# Antibody Fv variants against a YolD-like family protein

The target was a YolD-like family protein from Staphylococcus cohnii.

Target sequence: MERPILSEDQLNELNDTLVYKMFHDPSLTVSYYKDGYIENVEGIIHKVGDLEECLYIHVEDELRKISLMDIVDIK

Starting heavy chain (HC) and light chain (LC), each numbered sequentially: VH: EVKLEESGGGLVQPGGSMKLSCAASGFKFKNIEIDWVRQSPEKGLEWVAEILITDDSAAIHYAESVKGRFTVSRDDSKSSVYLQMNSLRAEDTGIYYCSGQSYEYWGQGTLVTVSA VL: QVVLTQSPGIMSASPGEKVTITCSASSSIALLYWFQQKPGTSPKLWIYSTSKLASGVPARFRGSGSGTSYSLTISRMEAEDAATYYCQQSFFSPGTFGGGTKLEIK

Predicted starting complex, target first:
Amino acid sequence: MERPILSEDQLNELNDTLVYKMFHDPSLTVSYYKDGYIENVEGIIHKVGDLEECLYIHVEDELRKISLMDIVDIK
Amino acid sequence: EVKLEESGGGLVQPGGSMKLSCAASGFKFKNIEIDWVRQSPEKGLEWVAEILITDDSAAIHYAESVKGRFTVSRDDSKSSVYLQMNSLRAEDTGIYYCSGQSYEYWGQGTLVTVSA
Amino acid sequence: QVVLTQSPGIMSASPGEKVTITCSASSSIALLYWFQQKPGTSPKLWIYSTSKLASGVPARFRGSGSGTSYSLTISRMEAEDAATYYCQQSFFSPGTFGGGTKLEIK
Repeated sequence: MERPILSEDQLNELNDTLVYKMFHDPSLTVSYYKDGYIENVEGIIHKVGDLEECLYIHVEDELRKISLMDIVDIK
Repeated sequence: EVKLEESGGGLVQPGGSMKLSCAASGFKFKNIEIDWVRQSPEKGLEWVAEILITDDSAAIHYAESVKGRFTVSRDDSKSSVYLQMNSLRAEDTGIYYCSGQSYEYWGQGTLVTVSA
Repeated sequence: QVVLTQSPGIMSASPGEKVTITCSASSSIALLYWFQQKPGTSPKLWIYSTSKLASGVPARFRGSGSGTSYSLTISRMEAEDAATYYCQQSFFSPGTFGGGTKLEIK
């Protein structure tokens, strides 16, 4: 599949959810575009890389980097 | 057995340079964060720099107090991270630790003394 | 950056006494870490994710808190607990440490 394009409202909602998770519940499931598919990964927020526009999470104690542009949903 | 070992500390004049090494063994030297943290009697524990290693890249960040003077580098073949310290000041004096896996593992530290 | 302020800076406790050490954050954070350090040794991860004890940490230790207010409690002080305790957060860059609390045995 091609990369999903999110509306401005969807992007704002993702940002609000991420901020909420950072302050209240850093455990999350991220749905993101990878190589033509949407993948889900469960992990714990480590940090947001402001300069790289990415999210760092720990998945089973391994550091993972997901571009914010690839994220389609956060739960 | 996971092990981190710092080396390269010693006595140096203000304005001088020094390179610290952090050798990792028993670590997967991938998908991890390595931090340099220093300790002094005046300031306690102080974060200095980090390197975040993922499949796609490595990102390096510095504390404002060392930005422009310190440089982090790595040698994956030796599972090592380095801290090049230039333009050293008296306030850089302290024990320098490398720490991994979100501070779960710490080396023994290496003393850096910046004094005339 | 998030400033962590520990209180008290130094304290003494008798064996068997309940000890409480606090860590205040300048802005709300999600998770706090605690480290124990004895003279001549490296810091050791003691409590992670605010309330979970690291491997080998005695059950008399407890971590708690949320938002900007966190604490480390020892239900009954033992001589081996004399050490300096540091709180730490890495949730917001840059990661920051508290100034430390030196806990001495009376």

Nothing was measured in an assay; all structures and effects on binding were computed predictions.

## CDR-H2 and the light-chain loops

The first variant combined K to L at HC position 28, L to F at HC 52, S to L at HC 57 and L to F at LC 31. It was predicted to bind less tightly than the starting design, which remained the baseline. Neither antibody could be placed reliably on the target, so contacts offered no explanation.

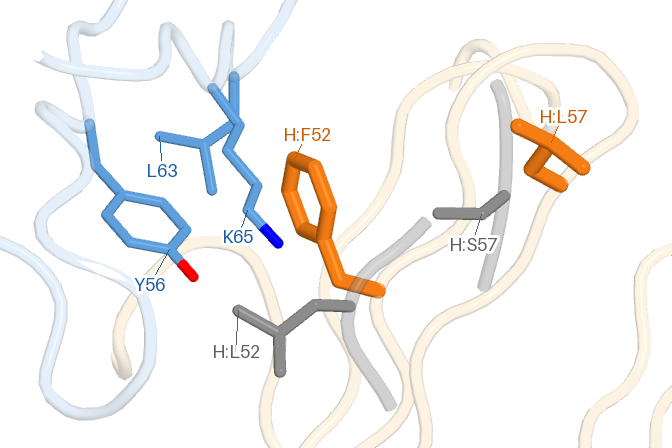
L to F at HC 52 and S to L at HC 57 near target Y56, L63 and K65, with the old binder laid onto the new pose (old side chains gray, new ones orange, target residues blue). In every panel, a dashed line is a polar contact in that particular model; the description keeps to bonds found in a majority of the models.

With S to R at LC position 28 and S to G at LC 90, the antibody was expected to bind better. A credible pose emerged, in which LC R28 lay against target F23 and LC G90 grazed target K47. Arginine offers an aromatic ring much more surface than serine does, which may have helped, although neither replacement was tested alone. Both entered the baseline.

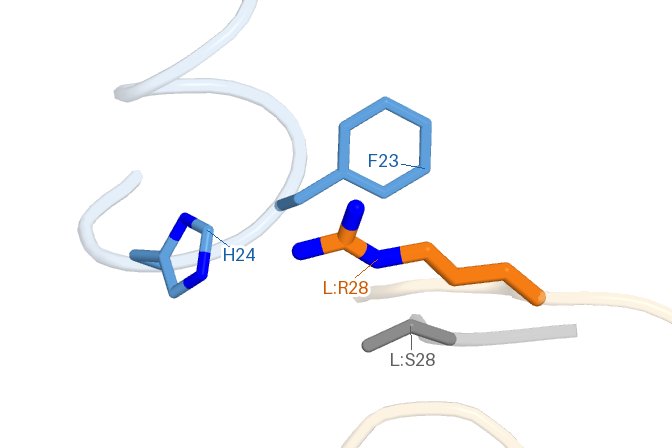
S to R at LC 28, with target F23 and H24.

Once L to R at HC position 52, T to L at HC 54, G to Y at LC 90 and F to L at LC 92 were in the sequence, predicted affinity was far lower. In the baseline, HC L52 and T54 together covered target K47, Y56, L63 and K65, while LC F92 met target M22 and F23. The variant had no dependable pose. A positive charge near target K47, or crowding from the larger side chains, could have been responsible.

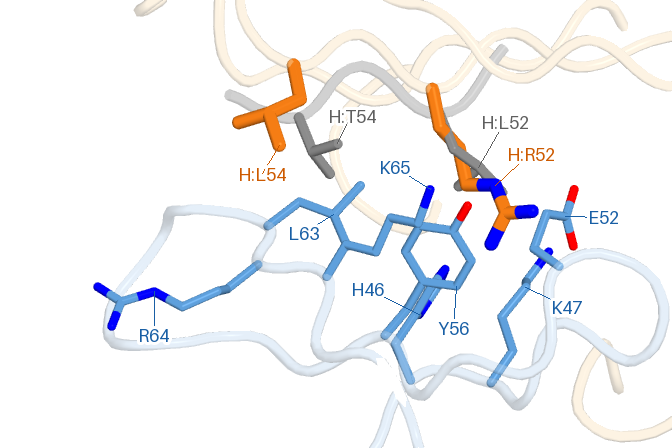
L to R at HC 52 and T to L at HC 54, overlaid on the earlier pose near target K47, Y56, L63 and K65.

## CDR-H3 and other polar positions

The next variant carried E to S at HC position 33, D to Q at HC 56, E to Y at HC 104 and R to A at LC 28. It was modelled as binding far less tightly than the baseline, and its placement was uncertain. HC E33 had made a hydrogen bond to target H46 and a salt bridge to target K47, and LC R28 had rested on target F23. Shortening those two plausibly cost more than changing HC 56 and 104, which had no stable contacts.

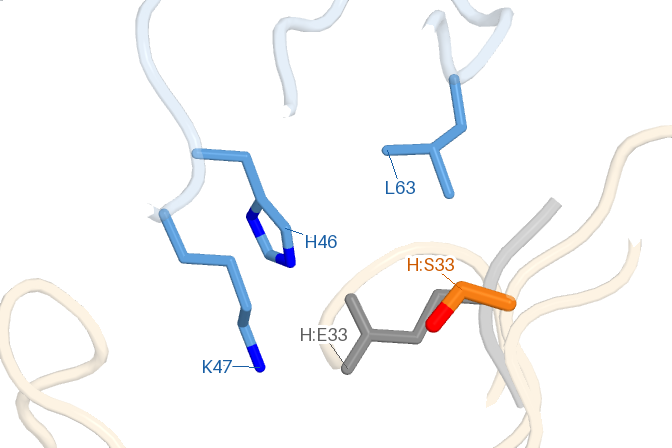
E to S at HC 33, overlaid on the earlier pose near target H46, K47 and L63.

When A to M at HC position 59, S to Q at HC 102, L to D at LC 31 and F to Y at LC 92 were made together, computed binding was much worse. No reliable pose remained to single out a cause. Glutamine may have been too long to keep the hydrogen bond from HC S102 to target H46, and aspartate may have suited target P26 poorly where LC L31 had supplied a nonpolar contact.

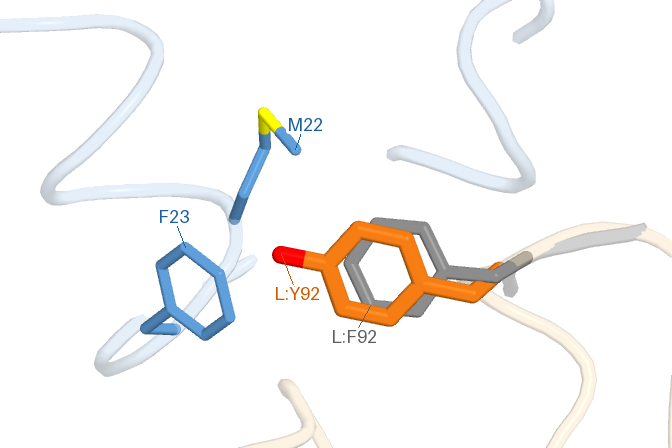
F to Y at LC 92, overlaid on the earlier pose near target M22 and F23.

Once E to K at HC position 104 was introduced alone, predicted affinity was higher. The glutamate had lacked a steady partner, whereas the lysine formed a salt bridge with target D61, suggesting that a positive charge suited this acidic loop. Elsewhere, HC K28 gained packing against target E62 and HC E50 gained a hydrogen bond to target H46. HC E33 traded its bonds to target H46 and K47 for a hydrogen bond to target H58. This variant became the baseline.

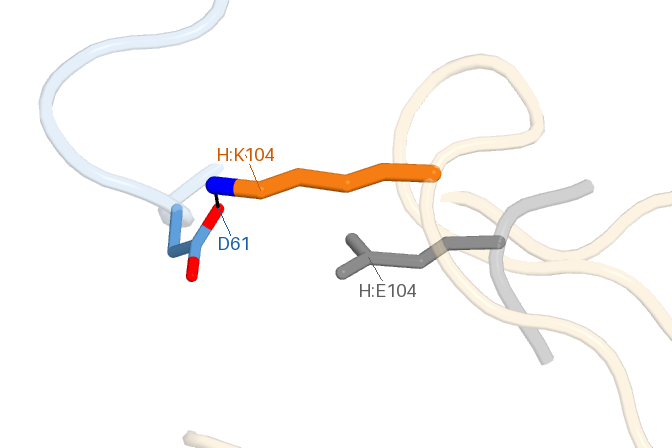
E to K at HC 104, with target D61.

## The patch around target M22, F23 and P26

The variant with only F to Y at LC position 92 was predicted to bind less tightly than the baseline. Phenylalanine had packed against target M22 and F23, but tyrosine only brushed F23, perhaps because its hydroxyl fitted poorly on this nonpolar patch. LC F91 also exchanged target I45 for F23, and HC E50 lost its hydrogen bond to target H46.

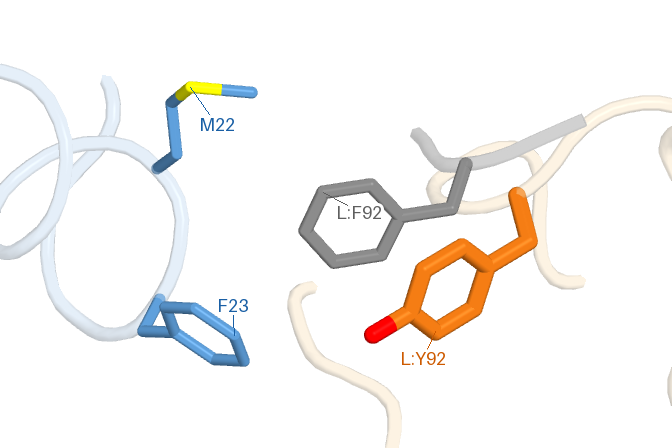
F to Y at LC 92, with target M22 and F23.

With F to H at HC position 29, A to S at HC 58, I to S at LC 29 and L to I at LC 31, the antibody was expected to bind better. HC H29 gained packing against target E62, while HC K28 and N31 lost their contacts with that residue. HC 58 still had no steady partner, LC 29 still skimmed target F23, and LC 31 gave up target P26. This mixture of gains and losses did not clearly explain the improvement. All four replacements were carried into the baseline.

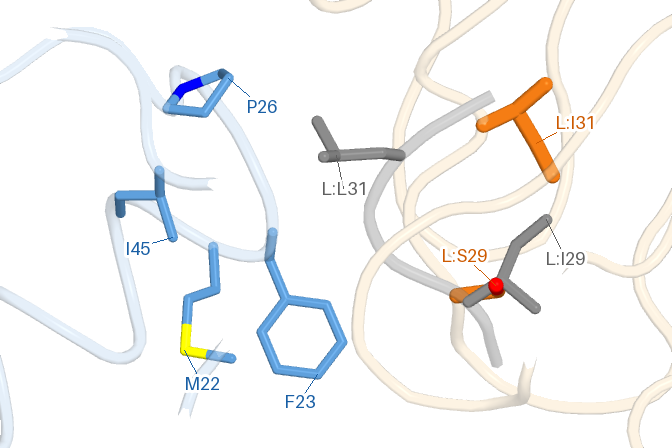
L to I at LC 31 and I to S at LC 29, with target M22, F23, P26 and I45.

After A to E at LC position 30, computed affinity was essentially unchanged. Alanine had sat against target F23, whereas glutamate made only glancing contact with target M22 and F23. New packing between HC H61 and target K47 may have offset the difference. The baseline kept its alanine.

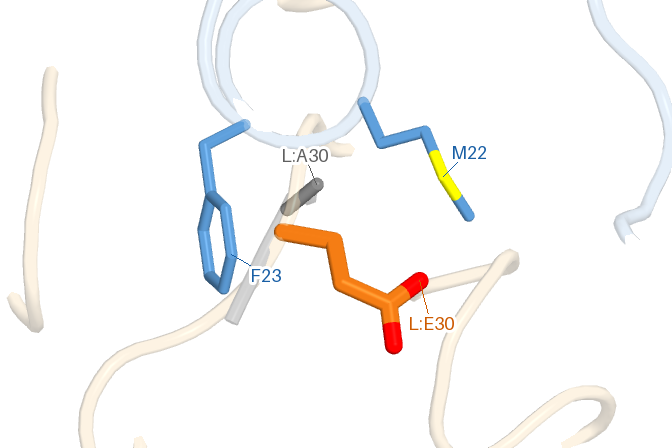
A to E at LC 30, with target M22 and F23.

## Target H46 and K47 and the adjoining light-chain contacts

A variant pairing E to D at HC position 50 with Y to Q at HC 105 was predicted to bind far less tightly. The shorter aspartate kept the salt bridge to target K47 but lost the hydrogen bond to target H46. HC Y105 had both packed against and hydrogen-bonded to target D61, and glutamine did neither. HC Q101 also lost its hold on target H58 and D61. New hydrogen bonds from HC N31 to target E62 and from HC E33 to target H58 apparently did not compensate.

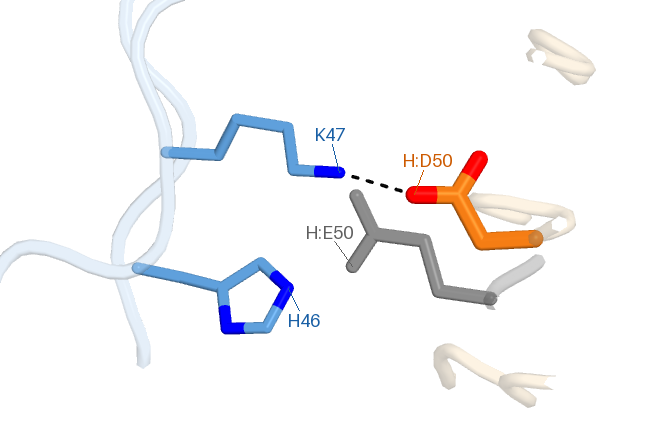
E to D at HC 50, with target H46 and K47.

When A to E at LC position 30 was combined with P to I at LC 94, the antibody was expected to bind about as well as the baseline. LC E30 again touched target M22 and F23 only lightly, and neither residue at LC 94 engaged the target steadily. HC L52 and H61 gained packing against target K47, with no evident net benefit. Neither replacement was kept.

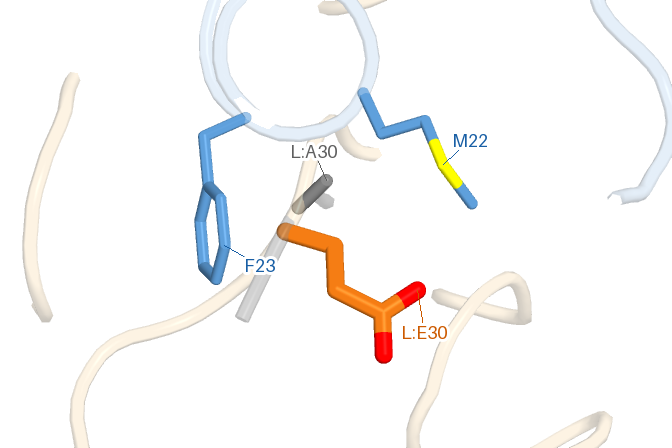
A to E at LC 30 in the double variant, with target M22 and F23.

Once E to Y at HC position 50 and Y to F at LC framework position 48 were present, predicted affinity was far lower. The variant could not be positioned with confidence. LC Y48 had merely grazed target I44, whereas HC E50 had bonded to both target H46 and K47. Exchanging that acid for a bulky neutral ring seemed the likelier cause, although it was not isolated.

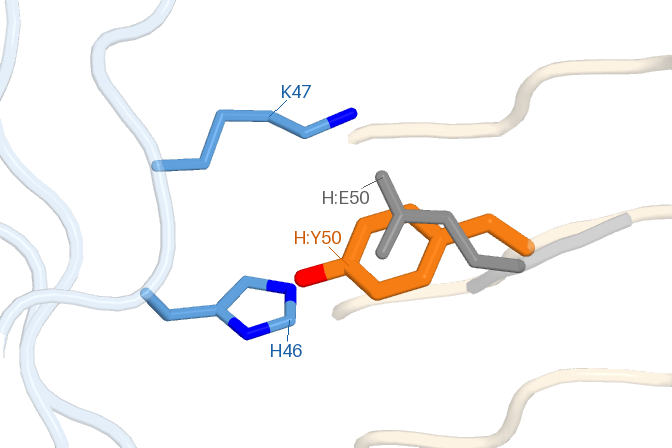
E to Y at HC 50, overlaid on the earlier pose near target H46 and K47.

## The target loops around D61 and P26

The variant with H back to F at HC position 29 and Q to G at HC 101 was modelled as binding far less tightly. HC 29 lost its contact with target E62. HC Q101 had lain against target H58 and hydrogen-bonded to the backbone of target D61, but glycine scarcely reached H58. Neighbouring HC S102 also lost its hydrogen bonds to target H46 and H58, possibly because glycine loosened CDR-H3.

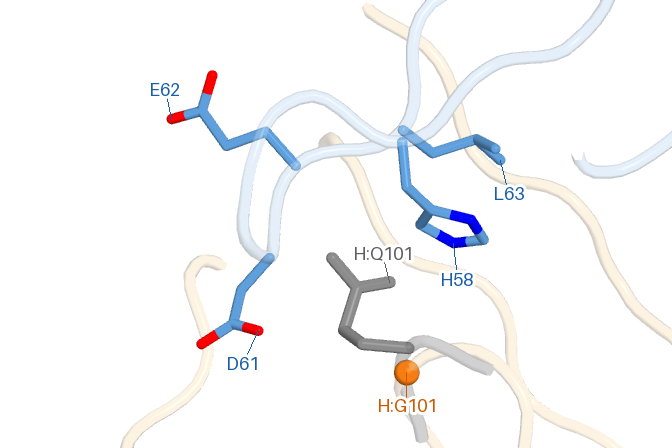
Q to G at HC 101, with target H58, D61, E62 and L63.

With Y to W at HC position 105, S to D at LC 29, L to K at LC 32 and F to P at LC 92, the antibody was expected to bind about equally well. HC W105 kept the packing against target D61 without the hydrogen bond, LC D29 still skimmed target F23, and LC P92 lost target M22 and F23. HC E33 and S102 lost contacts with target H46. In possible compensation, LC K32 gained a hydrogen bond to the backbone of target M22, HC E33 gained one to target H58, and LC F91 moved from target I45 to F23. The baseline was retained.

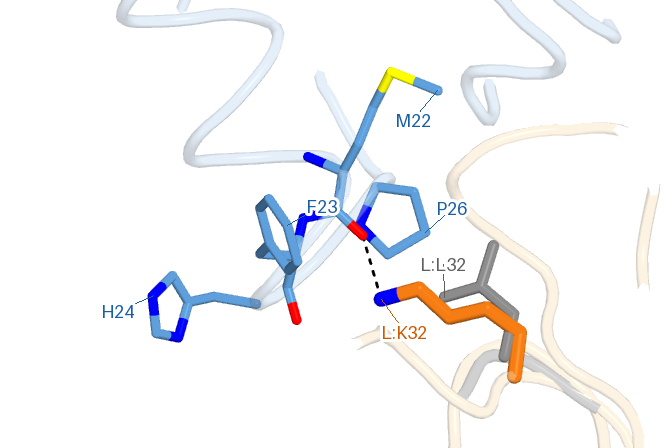
L to K at LC 32, with target M22, F23, H24 and P26.

After H to Y at HC position 29, L to Q at HC 52, S to G at LC 49 and F to L at LC 92, computed affinity was much lower. The pose shifted. HC Y29 still met target E62, but HC Q52 kept target Y56 and lost L63, as might be expected of a more polar side chain. LC G49 only brushed target P26 and I44, and LC L92 lay against target V48 instead of M22 and F23. Some contacts formed elsewhere, but the backbone hydrogen bond between HC N31 and target L63 disappeared, as did the bond from HC E50 to target H46.

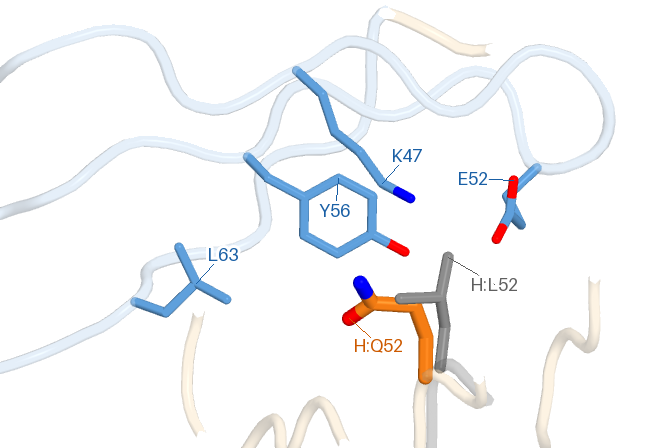
L to Q at HC 52, with the old binder laid onto the new pose near target K47, E52, Y56 and L63.

A variant with N to L at HC position 31 and S to F at LC 49 was predicted to bind far less tightly, and it had no trustworthy pose. The small LC S49 had fitted against target P26, where phenylalanine may have lacked room. HC N31 had bonded to target L63 through its backbone, so any harm from leucine there may have come through a change in loop shape.

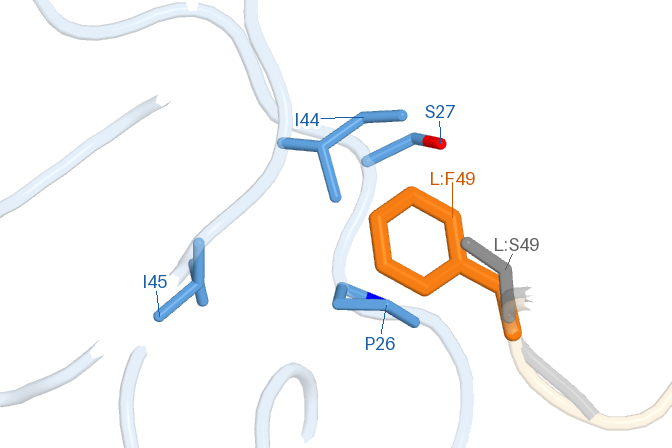
S to F at LC 49, overlaid on the earlier pose near target P26, S27, I44 and I45.

## The interface as a whole

The best design carried HC H29, S58 and K104 together with LC R28, S29, I31 and G90. It was predicted to bind far better than the starting antibody, with moderate confidence in the modelled interface.

Final sequences: VH: EVKLEESGGGLVQPGGSMKLSCAASGFKHKNIEIDWVRQSPEKGLEWVAEILITDDSSAIHYAESVKGRFTVSRDDSKSSVYLQMNSLRAEDTGIYYCSGQSYKYWGQGTLVTVSA VL: QVVLTQSPGIMSASPGEKVTITCSASSRSAILYWFQQKPGTSPKLWIYSTSKLASGVPARFRGSGSGTSYSLTISRMEAEDAATYYCQQGFFSPGTFGGGTKLEIK

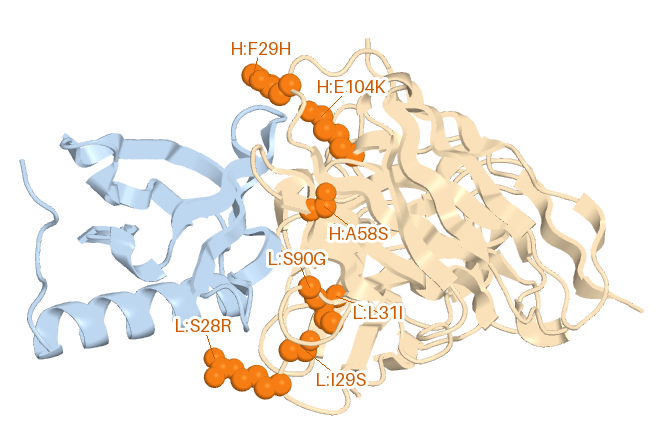
The final complex, with the target pale blue, the binder pale orange and side chains that differ from the start shown as orange spheres.

On the heavy chain, the predictions favored polar partners matched in charge and reach. Target D61 was held by HC Q101, an aromatic ring at HC 105 and a lysine at HC 104, the only replacement shown to help on its own. HC H29 met the neighbouring target E62. The long acid HC E50 spanned target H46 and K47, supported by HC E33 against H46 and by the small HC S102 bonding to target H46 and H58. HC L52 and T54 covered target Y56 and L63, beside the backbone bond from HC N31.

On the light chain, the predictions favored broad packing surfaces for the nonpolar patch around target M22, F23 and P26, supplied by LC R28, F91 and F92, with a small serine at LC 49. LC 30 tolerated glutamate. Tyrosine at LC 92 was disfavored on its own, although proline there was tolerated in one combination.

The predictions also argued against shortening or removing the acids at HC 33 and 50, putting polar residues at HC 52, trimming HC 101 to glycine, dropping the ring at HC 105, and enlarging HC 102, LC 49 or LC 90. These cautions were less certain, because each came from variants with more than one replacement.